# Editing a minibinder against flavin reductase

The binder covers a mixed surface on a flavin reductase from Chloroflexota: a helix bearing basic and aromatic side chains, neighbouring strands with further aromatic rings, and a polar stretch where another helix runs into a loop. All structures and outcomes here are computed, not measured, so real binding may differ.

Target sequence: MKPSQELFKSAWRNFPTGVSIVTTQTSDGGHYATTANAVMSVSLDPLLVLVSLSSNGKTSASVKNSGCFGLNFLNKNQADLGNYYGRSSSDKREILPDNVRVHSSGVALLEDALSIMVCNVIKDVVAGDHTLFIGEVIDIENREGESLIFYKGEYRTFGI

Starting binder, 63 residues: SELRERVIALLERLLEEGDLSPAEAAEIVLEFLRENADGISEEEFREIQREVREIAYDAMFFR

Computed backbone of the complex, before any changes:
């Protein structure tokens, strides 16, 4: 069948994801966070990840300007954070939760997240209507727990 | 149907306003659907529900 945007979207709806929060520092030294599910592992040597963000969004501009970002994988009990930072209002995405640590790089990290990674942008590539940010991971912390899942427009958990 | 059009219009308005996440907007809209579903078949209910969830998925995944 000939590809279309609707057919493309329909294919992706079959793909469950984890839920992540991308954190970055704003140009005025504040902090910005947004929910982002289009993330992937890229390389083990060096340790690289990728985040795909809309080129027209404030998050993409902030990551490009700062040259760094935090990647925070949410656990099953953090759907509220996924919702909060999933709101498109920029005012709400500039407010960080109480349990946040600021890394020496200036990146805010969600202390209770299942995994947190501090990433330096080594390359960005404009690809259609998105920008791909390739980040080298310079710090990682992992915790015990179960992942938050996004599938069919809902937050879900494993083990049910 | 007129209910379907109202449900989808509400969802799109909530997503455009940006005060709710896609998942939050879908939840509110699905509650509205349940409250107003007296005159529709089970099949139409499920079709509207699926469409709401599809729009919410797309809004989150392609951001």
């Amino acid at each position: 069948m000939k590809p279309s945007q609707e057919l493309f979207k329909s294919a992706w709806r079959n793909f469950p994801t984890g839920v992540s929060i991308v954190t970055t520092q704003t140009s005025d030294g504040g902090h910005y966070a947004t929910t982002a599910n289009a993330v992937m592992s890229v390389s083990l040597d060096p340790l690289l990840v990728l985040v795909s963000l809309s080129s027209n969004g404030k998050t993409s501009a902030s990551v490009k300007n700062s040259g760094c970002f935090g990647l925070n994988f949410l656990n099953k009990n953090q759907a509220d954070l996924g919702n909060y930072y999933g709101r498109s209002s920029s005012d709400k995405r500039e407010i960080l939760p109480d349990n946040v640590r600021v890394h020496s790089s200036g990146v805010a990290l969600l202390e209770d997240a299942l995994s947190i990674m501090v990433c330096n942008v080594i390359k960005d590539v404009v690809a259609g209507d998105h920008t791909l940010f390739i980040g080298e991971v310079i710090d990682i912390e992992n915790r015990e727990g179960e992942s938050l899942i996004f599938y069919k427009g809902e937050y879900r958990t494993f083990g049910i | 149907s007129e209910l379907r059009e109202r449900v989808i219009a509400l969802l799109e308005r909530l997503l455009e306003e940006g005060d709710l996440s896609p998942a939050e907007a879908a939840e509110i809209v699905l509650e509205f659907l349940r409250e107003n579903a007296d005159g529709i078949s089970e099949e139409e209910f499920r079709e509207i529900q699926r469409e709401v969830r599809e729009i919410a998925y797309d809004a989150m995944f392609f951001r």

Each variant makes two edits to the binder, working from the best design so far.

## E to K at position 24, R to L at position 63

These edits render the binder far less sticky toward the target in the prediction. Binder E24 originally forms a salt bridge with target R87, while binder R63 hydrogen bonds to the backbone of target T35 and G86. The variant cannot be placed reliably. Lysine may repel R87, and leucine's side chain cannot donate hydrogen bonds.

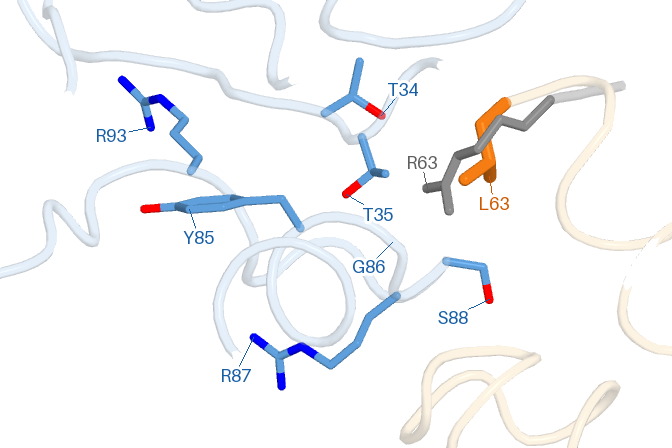
R to L at position 63 near target T35 and G86, with the old side chain gray, the new one orange and target residues blue. Throughout, dashed lines are the polar contacts of just the one model drawn; some don't hold up in repeat predictions, and the text doesn't count them.

## G to S at position 18, Y to V at position 57

Carrying these edits, the binder is predicted to be weaker than the starting design. Binder G18 pairs its backbone with target S88 and S89, and binder Y57 lies against target W12, R13 and F150. No dependable binding arrangement emerges afterward. Serine may constrain the loop, or valine may be too short to replace a ring.

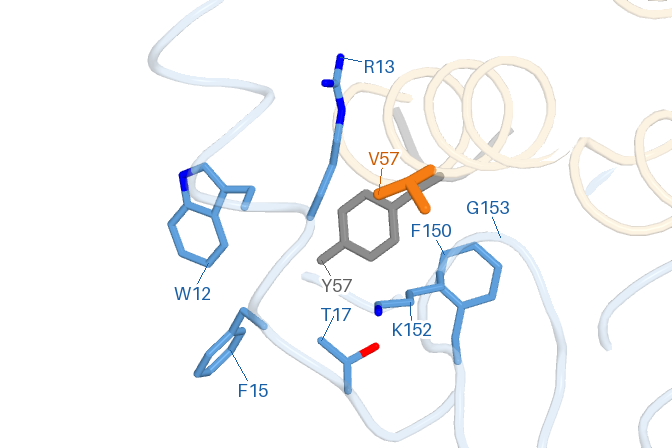
Y to V at position 57, with target W12, R13 and F150.

## E to Q at position 24, F to L at position 62

When these edits are modelled, the complex is destabilized. Glutamine removes the charge that pairs with target R87, and leucine replaces a ring resting on target F8, K9 and W12. Either loss could matter, but the new contacts are uncertain.

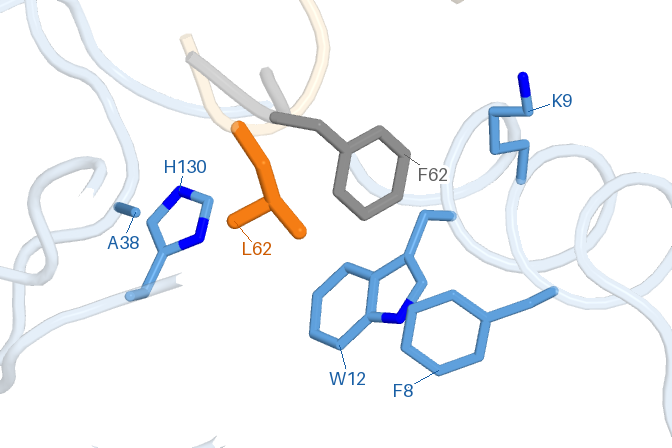
F to L at position 62, with target F8, K9 and W12.

## L to I at position 20, R to F at position 53

In predicted binding, the advantage stays with the starting design. Binder L20 only grazes target G86 and R87, whereas binder R53 forms a salt bridge with target E154. Phenylalanine cannot keep that pairing, but without a trustworthy structure the cause remains open.

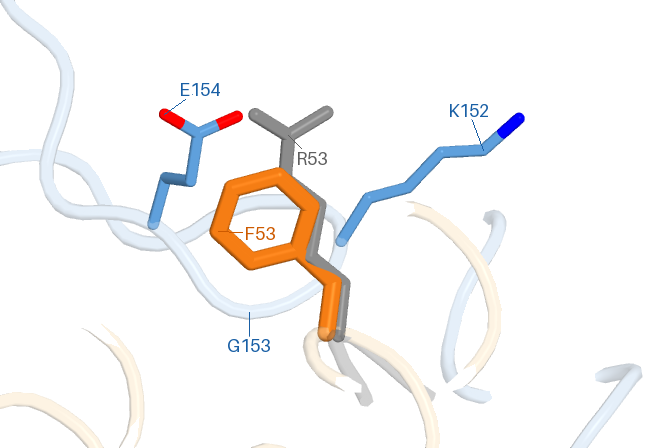
R to F at position 53, with target K152, G153 and E154.

## R to L at position 53, Y to H at position 57

These edits make the binder far stickier in the prediction, and both carry forward. Binder L53 rests against target E154, so the earlier salt bridge appears dispensable. Binder H57 gives up tyrosine's hydrogen bonds to the backbone of target W12 and F15, keeps contact with R13 and F150, and adds K152 and G153. The smaller ring may fit better beside that target loop, though neither edit is tested alone.

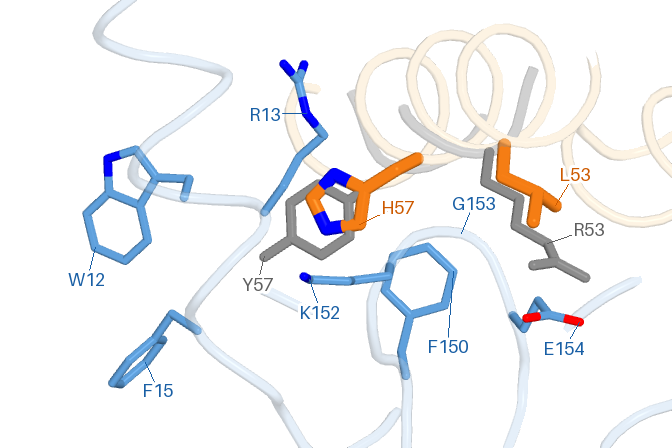
Y to H at position 57 and R to L at position 53, with target R13, F150 and E154.

## M to H at position 60, R to Y at position 63

With this pair, binding is expected to be weaker than in the best design so far. Binder M60 lies against target T35 and F150; histidine keeps F150, touches Y155 and hydrogen bonds to N37. Binder Y63 merely brushes target K9, losing arginine's hydrogen bonds to target T34, T35 and G86. Binder F62 also loses its backbone bond to target H130. These losses plausibly outweigh the gains.

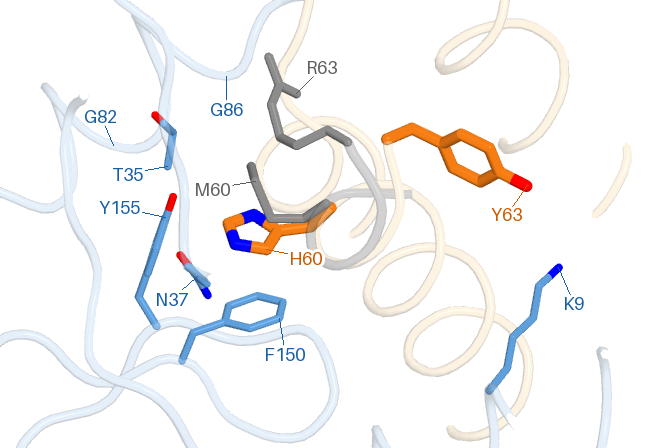
R to Y at position 63 and M to H at position 60, with target T35, N37 and G86.

## S to N at position 21, R to N at position 63

Modelling these edits gives a much less stable complex. Binder N21 trades serine's hydrogen bond to target N83 for one to Y155. Binder N63 still bonds to target T34 and T35 and adds a backbone bond to S54. However, both positions leave target G86, and binder G18 loses its bond to target S89, suggesting a poorer fit along the polar stretch.

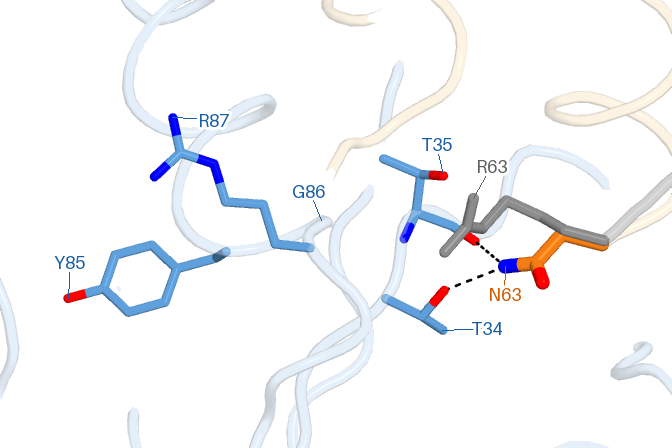
R to N at position 63, with target T34, T35 and G86.

## S to D at position 21, E to I at position 24

Against this variant, the best design so far has a large advantage in computed binding. Binder S21 and E24 both contact target N83, with E24 also pairing with R87. The variant has no reliable placement. Moving the acid to position 21 apparently cannot make up for losing the hydroxyl and the glutamate.

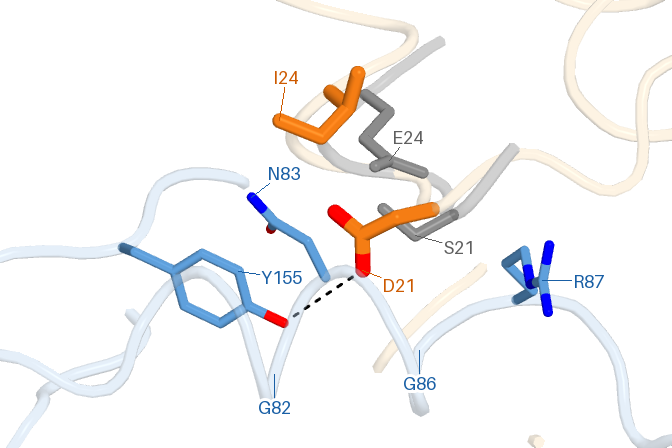
S to D at position 21 and E to I at position 24, with target N83, G86 and R87.

## E to D at position 54, F to W at position 62

These edits leave the binder stickier in the prediction, and both are kept. Binder D54 preserves the salt bridge to target R13 with a shorter side chain. Binder W62 meets target F8, K9 and W12 as phenylalanine does, and its larger ring may cover them more fully. Binder H57 also gains a hydrogen bond to the backbone of target G153.

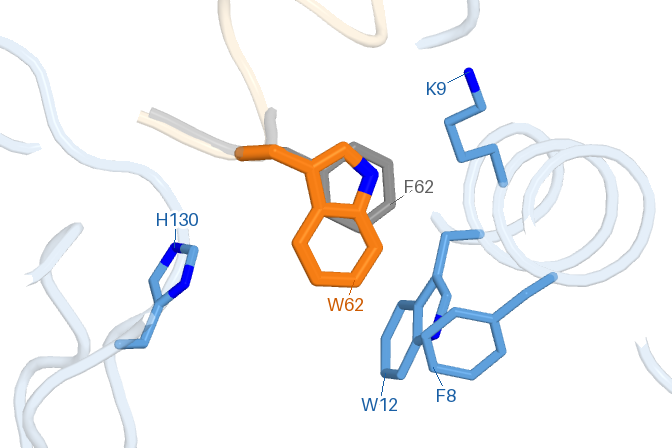
F to W at position 62, with target F8, K9, W12 and H130.

## L to F at position 20, H to Y at position 57

Carrying these edits, the binder is predicted to be weaker than the best design so far. Binder position 20 still only skims target R87. Binder Y57 regains its bonds to the backbone of target W12 and F15 but loses histidine's bond to G153. This again suggests a preference for histidine, although a second edit accompanies each comparison.

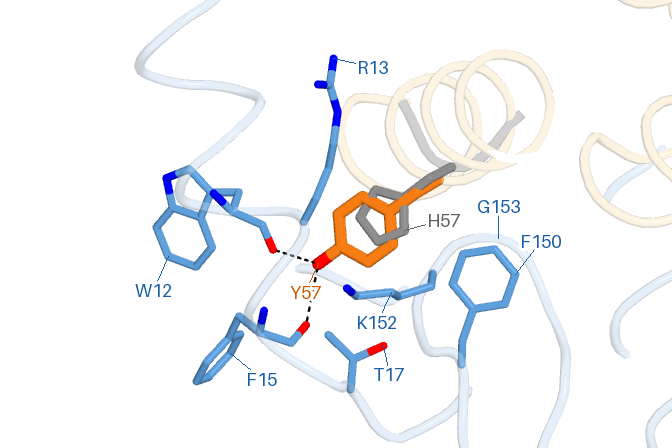
H to Y at position 57, with target W12, F15 and G153.

## S to N at position 21, M to L at position 60

The modelled complex is strongly destabilized by these edits. Binder N21 touches target N83 and G86 but lacks serine's hydrogen bond, while binder L60 keeps methionine's partners, target T35 and F150. Elsewhere, hydrogen bonds disappear between binder G18 and target S88, and between binder R63 and target T35. The altered shapes may nudge neighbouring residues out of position.

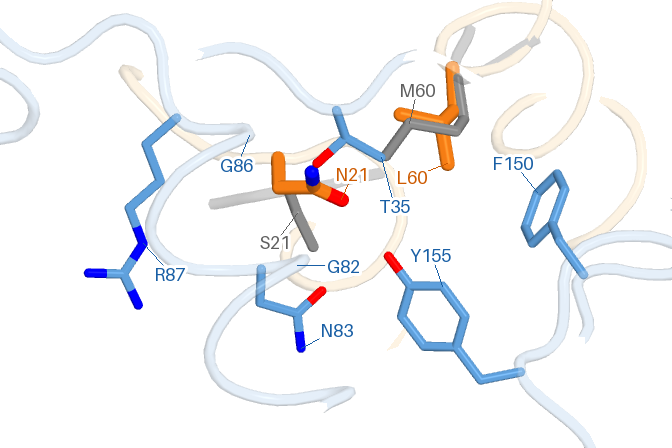
S to N at position 21 and M to L at position 60, with target T35, N83 and F150.

## D to L at position 58, M to L at position 60

Predicted binding favors the best design so far by a wide margin. Binder D58 forms salt bridges with target K9 and R13, despite lying near target E6, and binder M60 sits on target T35 and F150. The variant's placement is unresolved. Removing the acid is a plausible cause, but leucine at position 60 also appears in the previous loss.

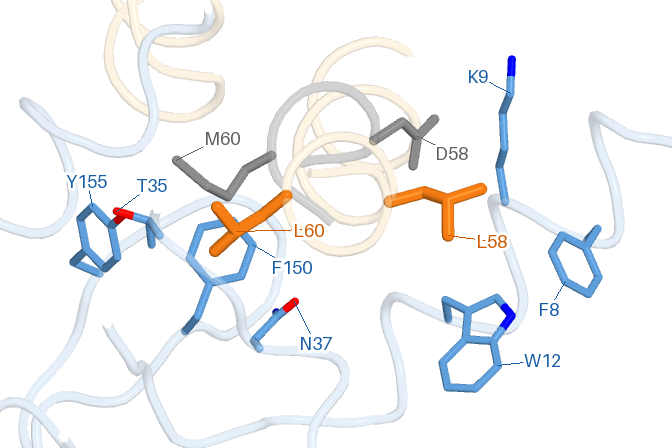
M to L at position 60 and D to L at position 58, with target K9, T35 and F150.

## L to E at position 20, W to F at position 62

This pair renders the binder less sticky in the prediction. Binder E20, like leucine, hardly reaches target R87 and forms no salt bridge. Binder F62 retains tryptophan's partners, while binder A23 loses contact with target Y155. The result fits a preference for the larger ring at position 62 without isolating it.

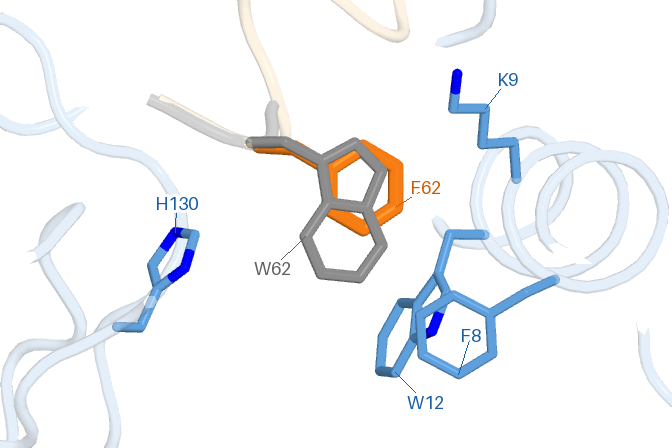
W to F at position 62, with target F8, K9 and W12.

## L to M at position 20, E to D at position 24

With these edits, the binder is expected to bind more weakly than the best design so far. Binder M20 stays at the fringe of target R87. Binder D24 gains a hydrogen bond to target N83 but loses the salt bridge to R87. Since the charge is unchanged, glutamate's extra reach may be what matters.

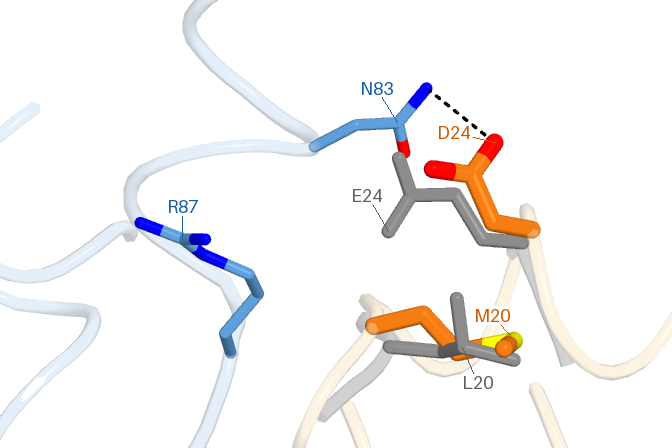
E to D at position 24 and L to M at position 20, with target N83 and R87.

## L to F at position 53, D to S at position 58

When this pair is modelled, the complex becomes far less stable. Binder F53 touches target E154 just as leucine does. Binder S58 still meets target K9 but loses the salt bridges to K9 and R13, and binder W62 loses its contact with K9. This again points to a need for negative charge opposite the basic helix.

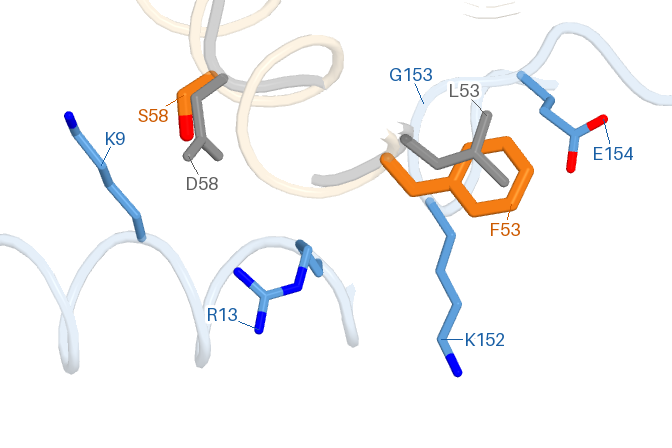
L to F at position 53 and D to S at position 58, with target K9, R13 and E154.

## L to D at position 20, A to V at position 23

In predicted binding, the advantage goes to the variant, and both edits are kept. Binder V23 retains alanine's contact with target Y155 and extends to F150, while binder D20 remains only marginally in touch with target R87. Binder H57 adds a hydrogen bond to the backbone of target K152. Valine's added nonpolar surface is a plausible explanation, though aspartate may contribute.

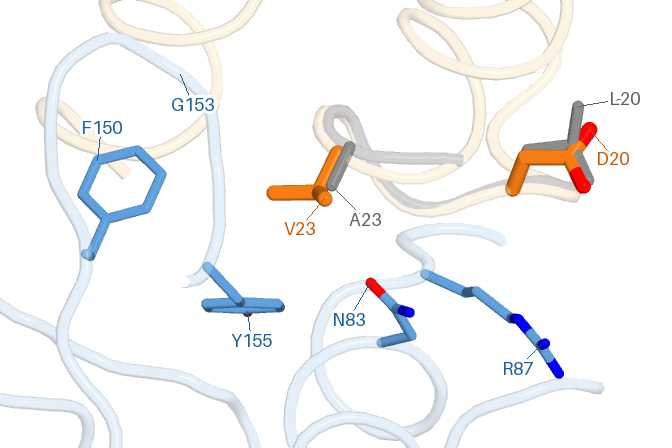
A to V at position 23 and L to D at position 20, with target R87, F150 and Y155.

## The resulting design

The best design overall carries D20, V23, L53, D54, H57 and W62. It is predicted to bind far better than the start, and its interface is modelled with confidence.

Final binder: SELRERVIALLERLLEEGDDSPVEAAEIVLEFLRENADGISEEEFREIQREVLDIAHDAMFWR

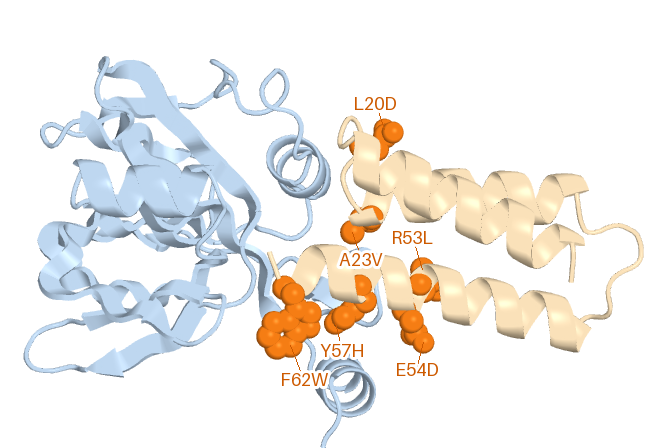
The whole final complex, with the target pale blue, the binder pale orange and side chains that differ from the start as orange spheres.

## What this target wants from a binder

Because the edits come in pairs, preferences at single positions are inferences. Opposite the target's basic helix, the predictions favor acids at binder positions 54 and 58, and a large aromatic ring at 62 over target F8, K9 and W12. Binder F61, never edited, also rests on W12.

Around target F150 through Y155, they favor binder H57, which combines packing with backbone hydrogen bonds, and the nonpolar side chains of binder V23, L53 and M60. Along the polar stretch, they favor binder G18 for backbone pairing, S21 for its small hydroxyl, and E24 for its reach to target R87. Binder R63 links that region to target T34 and T35. Position 20 makes little contact wherever its placement is clear.

The predictions disfavor removing the acid at binder position 58, shortening or removing the acid at 24, shrinking the side chain at 62, placing phenylalanine at 53, and replacing S21, M60 or R63. They also disfavor gaining a new hydrogen bond at the expense of these contacts.